# Antibody mutations at the surface of Acinetobacter TerC

The antibody Fv in this study covered a mostly helical surface of the tellurium resistance protein TerC from Acinetobacter. That surface combined threonines and hydrophobic side chains near the N-terminus with a neighbouring region bearing exposed lysines.

Target sequence: MTYTELQIKLLEMGLSIKDLATLLGMNPNSITNYKSAGIIPLNLAITVTLIANLKKVDLSPEEIINEVKRRHANNLIENN

Starting design: VH: QITLKESGPTLVKPTQTLTLTCTFSGFSLSTLDQSVSWIRQPPGKALEWLASIYWNDFKPYNPSLKSRLTVTKDTSKNQVVLTMTNMDPVDTATYYCARKNKRLGVYWGQGTLVTVSS VL: DIQMTQSPSSLSTSVGDRVTITCRASQDILGDVAWYQQKPGKAPKLLIYDANKLESGVASRFSGSGSGTDFTFTISSLQPEDVATYFCQQDYTLLKTFGQGTKLEIK

All structures and outcomes here were computed, so "expected to help" or "expected to hurt" reports a prediction and never a measured affinity. Residues are numbered sequentially along each chain, without an antibody numbering scheme, and binder residues are marked heavy or light.

In the starting model, the heavy chain lay along target T2 to E12, while the light chain shared that stretch and extended to target S16, I17, K18 and P28. Both chains approached target K35. Each round tested a mutation against the reference, meaning the best design up to that point.

## 1. Light T93S

Light T93, in CDR-L3, had no steady contact with the target. Changing it to serine was expected to make little difference, and the reference stayed. The serine made no steady contact either, so the missing methyl group probably had little role at the interface. Elsewhere, the charge of heavy K102 no longer sat near target K35.

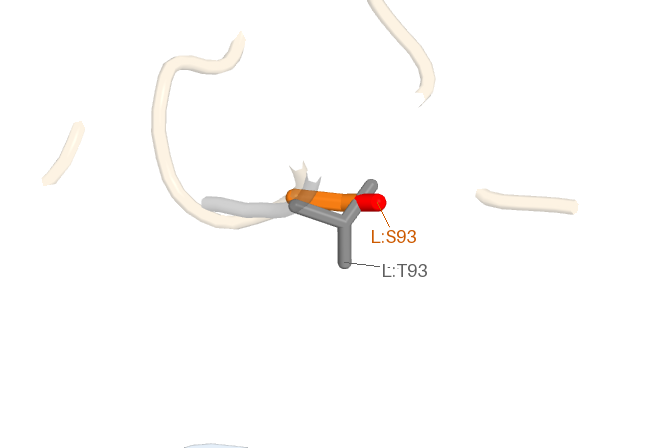
Light T93S, with no target residue near enough to draw; close-ups show the old side chain in gray, the new one in orange and any target residues in blue. These views use one predicted model apiece and draw its polar contacts as dashes; the text goes by what most predictions agree on, which may be fewer bonds.

## 2. Heavy R103W

Heavy R103, in CDR-H3, only grazed target S36, A37 and G38. Tryptophan was expected neither to help nor to hurt, and was not kept. It brushed target S36 and G38 just as lightly, and the charges of heavy K102 and target K35 again moved apart. Such loose contact may explain why very different side chains fared alike.

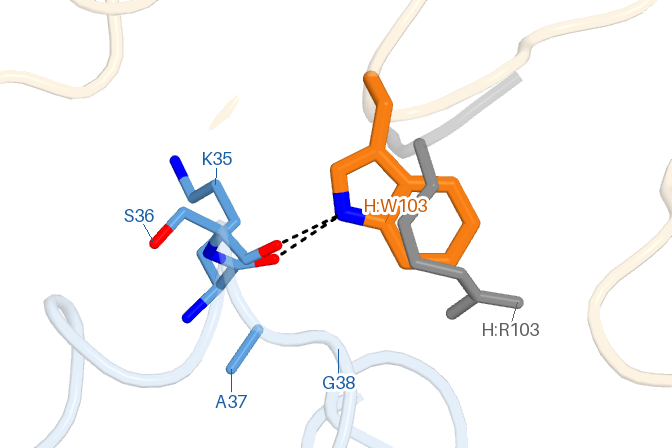
Heavy R103W beside target K35, S36, A37 and G38.

## 3. Heavy F58L

The ring of heavy F58, in CDR-H2, rested against target I8, L11 and E12. Leucine in its place was expected to hurt, so phenylalanine remained. The leucine reached only target I8. Although still hydrophobic, it probably lacked the length and breadth to span adjacent turns of the helix.

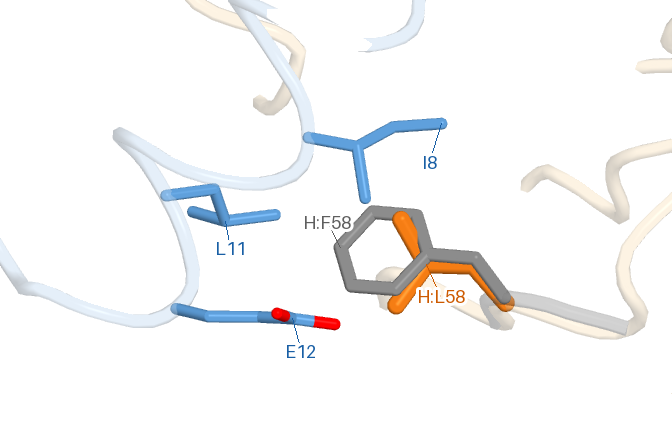
Heavy F58L with target I8, L11 and E12.

## 4. Heavy Y54V

Heavy Y54, another CDR-H2 aromatic, lay against target T4 and I8. The mutation to valine was expected to hurt and was set aside. Valine scarcely reached target T4, and neighbouring heavy W55 lost its contact with target I8. New hydrogen bonds from light Y92 to target Q7 and I17 did not make up the difference. The tyrosine may both cover the helix and hold the adjacent tryptophan in position.

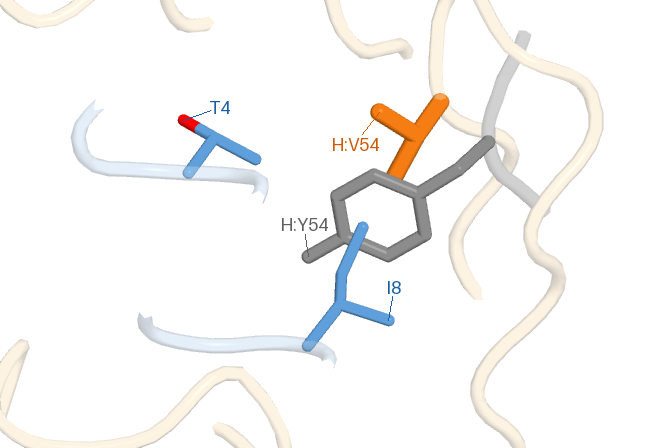
Heavy Y54V with target T4 and I8.

## 5. Light L94H

In CDR-L3, light L94 packed against target Q7 and I8. Histidine here was expected to hurt badly, leaving the reference unchanged. The variant could not be placed on the target with confidence, so its contacts could not be read. One plausible explanation is that a flat, polar ring fitted poorly where leucine had met the hydrophobic side chain of target I8.

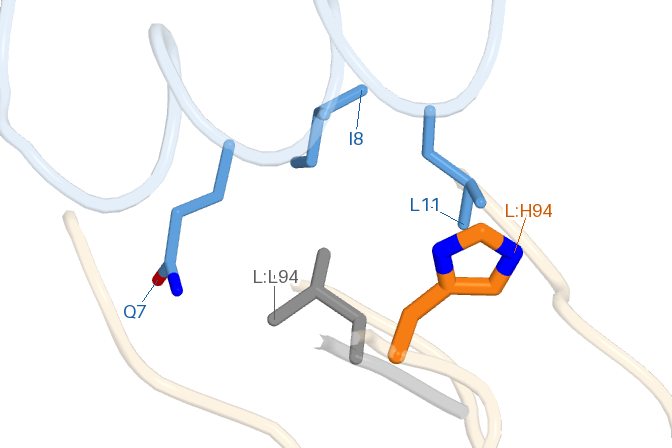
Light L94H laid onto the reference pose, with target Q7, I8 and L11.

## 6. Light K96Y

Light K96, further along CDR-L3, made no lasting contact with the target. Replacing it with tyrosine was expected to help, and this variant became the reference. The tyrosine had no lasting contact either, so the contacts did not explain the gain. It may have supported the loops better, or removed an unhelpful positive charge from a binder facing target lysines.

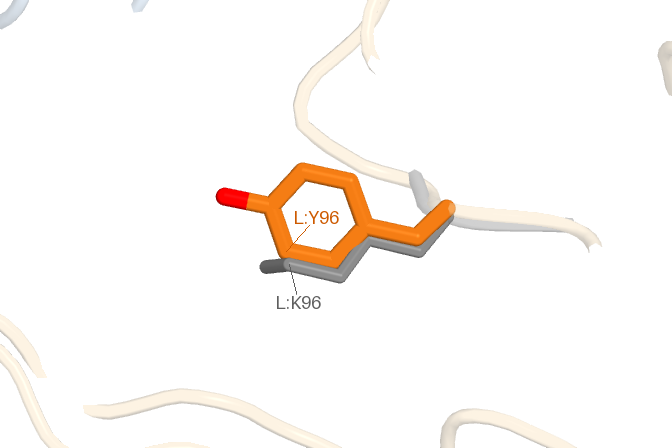
Light K96Y, with no target residue close enough to show.

## 7. Heavy K102T

Heavy K102, in CDR-H3, leaned on target K35, bringing like charges together. A threonine was expected to help, and it joined light K96Y in the new reference.

Heavy T102 still touched target K35 and also formed a hydrogen bond to target T4. Elsewhere, heavy D33 packed against target T4, and light D91 gained a salt bridge to target K35. Removing a positive charge probably let that lysine sit more comfortably among the light chain's aspartates, although merely separating the charges had brought no gain in rounds 1 and 2.

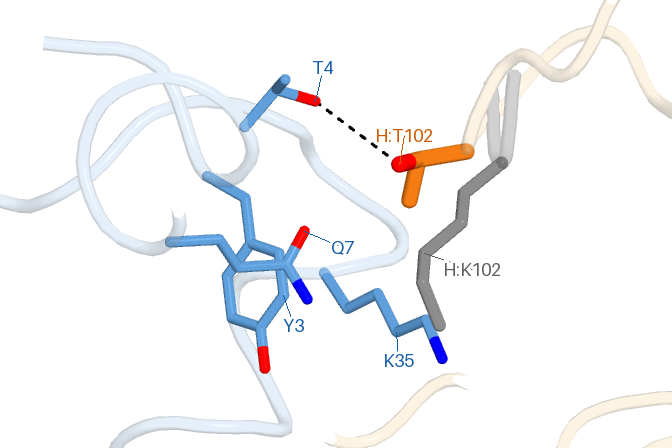
Heavy K102T among target Y3, T4, Q7 and K35.

## 8. Light N52D

Light N52, in CDR-L2, had no consistent partner on the target. Aspartate was expected to leave things much as they were, and was not carried forward. It found no partner either, suggesting that extra negative charge offered little at this position. Light Y92 gained a hydrogen bond to target S16, while the salt bridge from light D91 to target K35 disappeared.

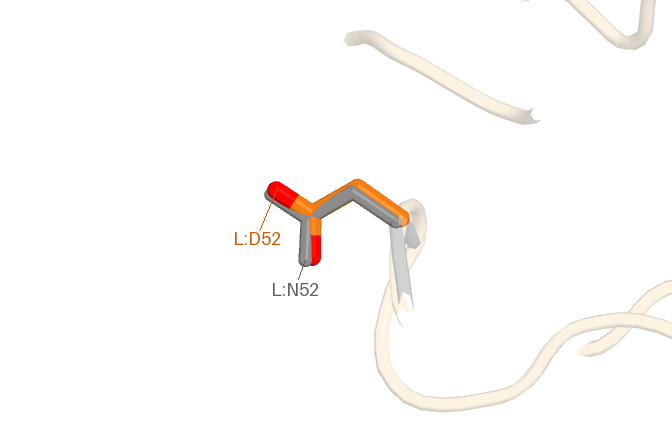
Light N52D, with no target residue within drawing distance.

## 9. Heavy T102V

Heavy T102 hydrogen-bonded to target T4 and rested on target K35. No real change was expected from valine, which has a similar shape but no hydroxyl, and threonine stayed. Valine packed against target Y3 and K35, while the hydrogen bond and the light D91 salt bridge were both lost. The gain in round 7 therefore probably owed more to removing lysine than to either of those bonds.

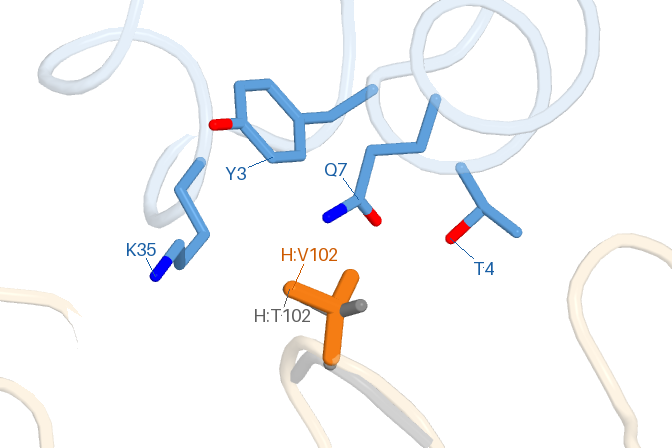
Heavy T102V among target Y3, T4, Q7 and K35.

## 10. Heavy F58N

Heavy F58, still covering target I8, L11 and E12, was changed to asparagine. This was expected to hurt, and the reference held. Asparagine touched target I8 and hydrogen-bonded to target E12, while heavy P60 and light L94 picked up contact with target L11. Together with round 3, this suggested that neither a smaller hydrophobic group nor a new polar bond could replace the ring's broad packing.

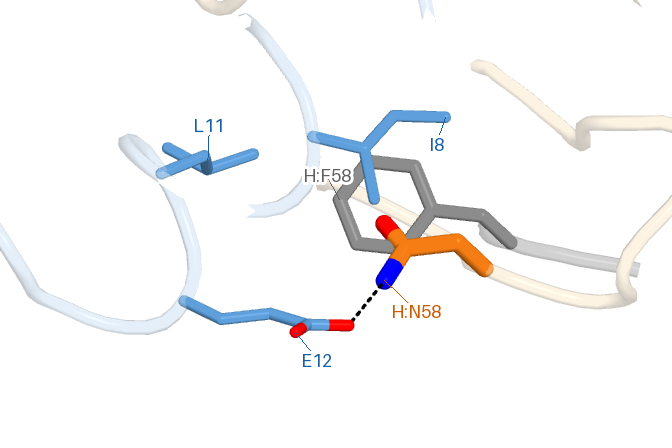
Heavy F58N with target I8, L11 and E12.

## 11. Light L95R

Light L95, in CDR-L3, sat against target L11. The swap to arginine was expected to be roughly neutral, so leucine was retained. Arginine kept the same contact, perhaps because the hydrocarbon part of its long side chain could stand in for leucine while its charged tip reached solvent.

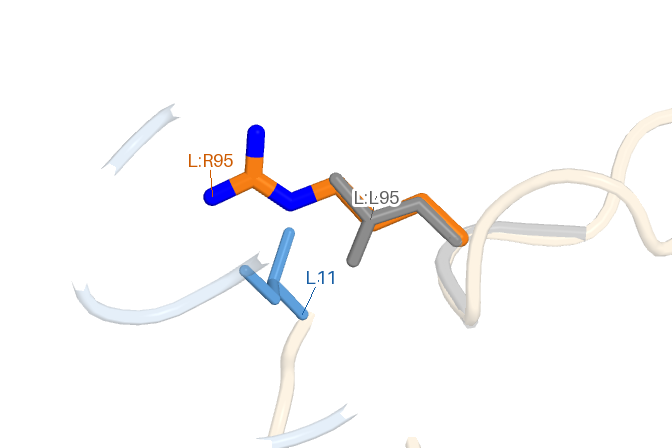
Light L95R next to target L11.

## 12. Light L30P

In the reference, light L30 of CDR-L1 touched target I17 and P28. Proline was expected to hurt and was not adopted. It met target T32 instead, and packing was also lost between light D28 and target K18 and between light Y92 and target S16. Because proline restricts the backbone, it may have reshaped the loop and disturbed its neighbours.

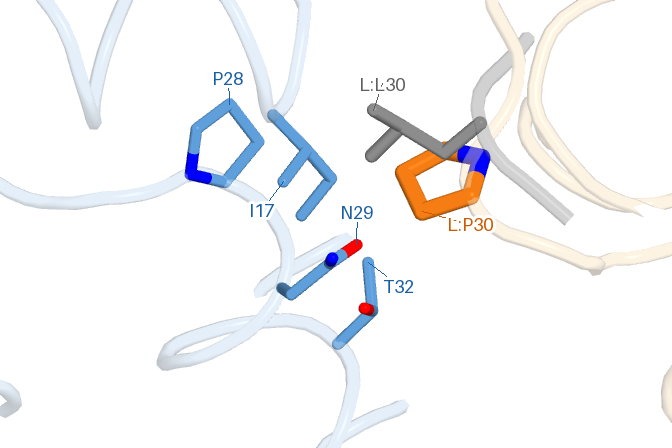
Light L30P with target I17, P28, N29 and T32.

## 13. Heavy W55K

Heavy W55, in CDR-H2, spread across target T4, E5 and I8. Exchanging it for lysine was expected to hurt severely, and tryptophan stayed. The lysine made no stable contact, even with acidic target E5. Heavy D33 gained a hydrogen bond to target T4, but heavy T102 lost its packing against target K35. A thin, flexible, charged side chain apparently could not replace the wide indole surface.

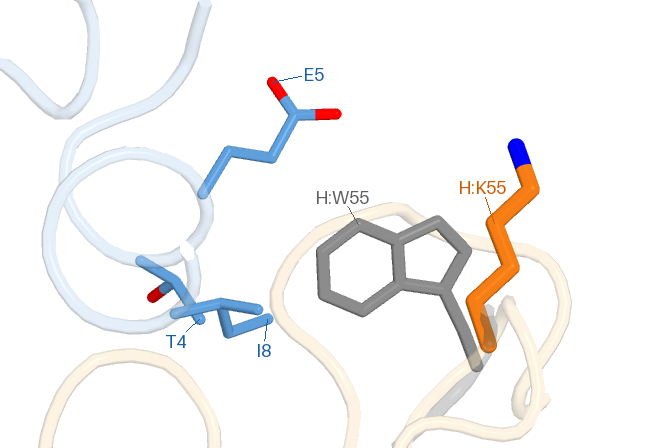
Heavy W55K with target T4, E5 and I8.

## 14. Light D32Y

Light D32, in CDR-L1, formed a salt bridge with target K35. Tyrosine at this position was expected to hurt greatly, so the aspartate was kept. The antibody took up a different pose, in which light Y32 hydrogen-bonded to target N66 and E67 and packed against target N66 and R70. Lost charge pairing, added bulk or both probably disfavoured the original arrangement.

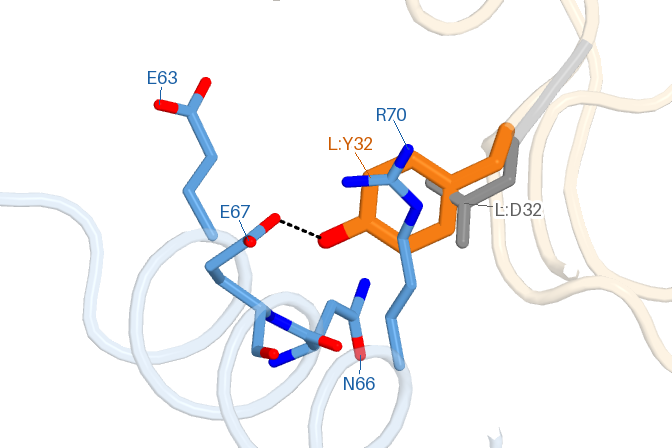
Light D32Y, with the reference laid onto the variant's pose beside target E63, N66, E67 and R70.

## 15. Heavy K100L

Heavy K100, in CDR-H3, had no persistent contact with the target. Leucine was expected to help, and it entered the reference alongside light K96Y and heavy K102T. It did not engage the target itself, but heavy R103 now packed against target S36, while heavy T102 ceased to pack against target K35. The benefit was probably indirect, through a shift in the loop or a lower positive charge; the contacts did not settle which.

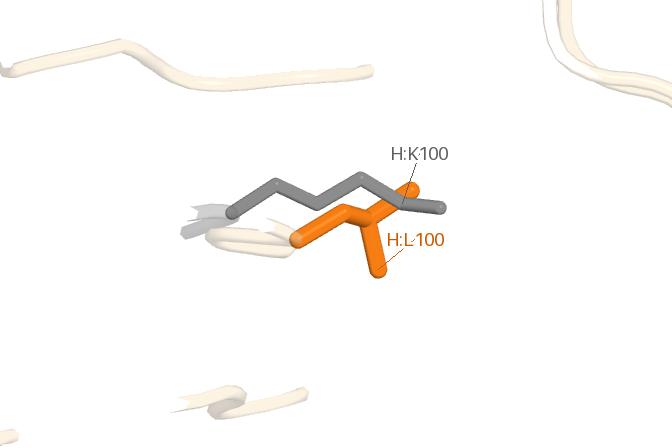
Heavy K100L, with no target residue near enough to appear.

## 16. Heavy N101D

Heavy N101, also in CDR-H3, only skimmed target T4. Little effect was expected from aspartate, and the reference stood. The new side chain touched target T4 just as faintly, and its charge apparently found no partner.

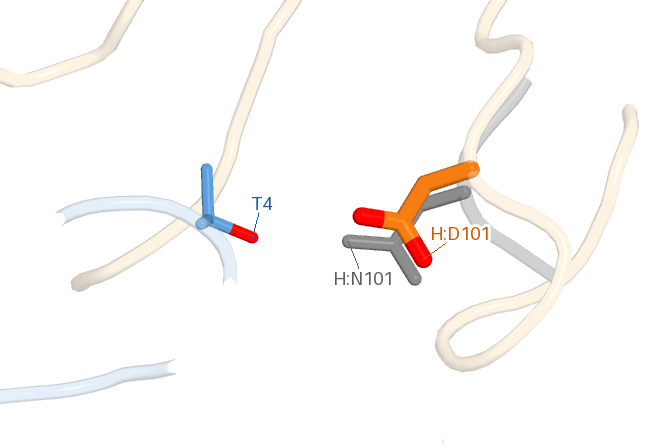
Heavy N101D next to target T4.

## The final design and what TerC wants

The best design overall carried light K96Y and heavy K100L/K102T. Together, these mutations were expected to help greatly relative to the start, and the interface was predicted with confidence.

Final design: VH: QITLKESGPTLVKPTQTLTLTCTFSGFSLSTLDQSVSWIRQPPGKALEWLASIYWNDFKPYNPSLKSRLTVTKDTSKNQVVLTMTNMDPVDTATYYCARLNTRLGVYWGQGTLVTVSS VL: DIQMTQSPSSLSTSVGDRVTITCRASQDILGDVAWYQQKPGKAPKLLIYDANKLESGVASRFSGSGSGTDFTFTISSLQPEDVATYFCQQDYTLLYTFGQGTKLEIK

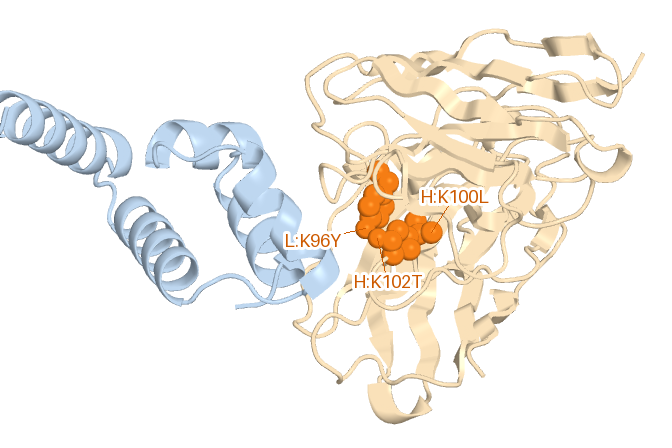
The whole final complex, with the target in pale blue, the binder in pale orange and the side chains that differ from the start as orange spheres.

Along the target helix from T4 to E12, the predictions favoured broad hydrophobic cover centred on target I8: aromatic rings at heavy Y54, W55 and F58, with leucine at light L94. Light L95, against target L11, also tolerated arginine. Near target I17 and P28, light L30 was preferred to proline. Heavy L32 and D33 covered target T2, and light Y92 met target S16 to K18, though these positions were never varied.

Around the target's lysines, the favoured design offered acidic partners: light D32, D50 and D91 for target K35, and light D28 for target K18. Of these, only light D32 was tested. The predictions also favoured a small uncharged residue, threonine or valine, at heavy 102, along with tyrosine at light 96 and leucine at heavy 100, neither of which steadily touched the target.

The predictions argued against shrinking the CDR-H2 aromatics, placing histidine at light 94 or proline at light 30, and trading light D32 for a bulky neutral ring. They also argued against lysine at light 96, heavy 100 and heavy 102: every predicted gain replaced one of those lysines while leaving the aromatic and acidic contact residues in place.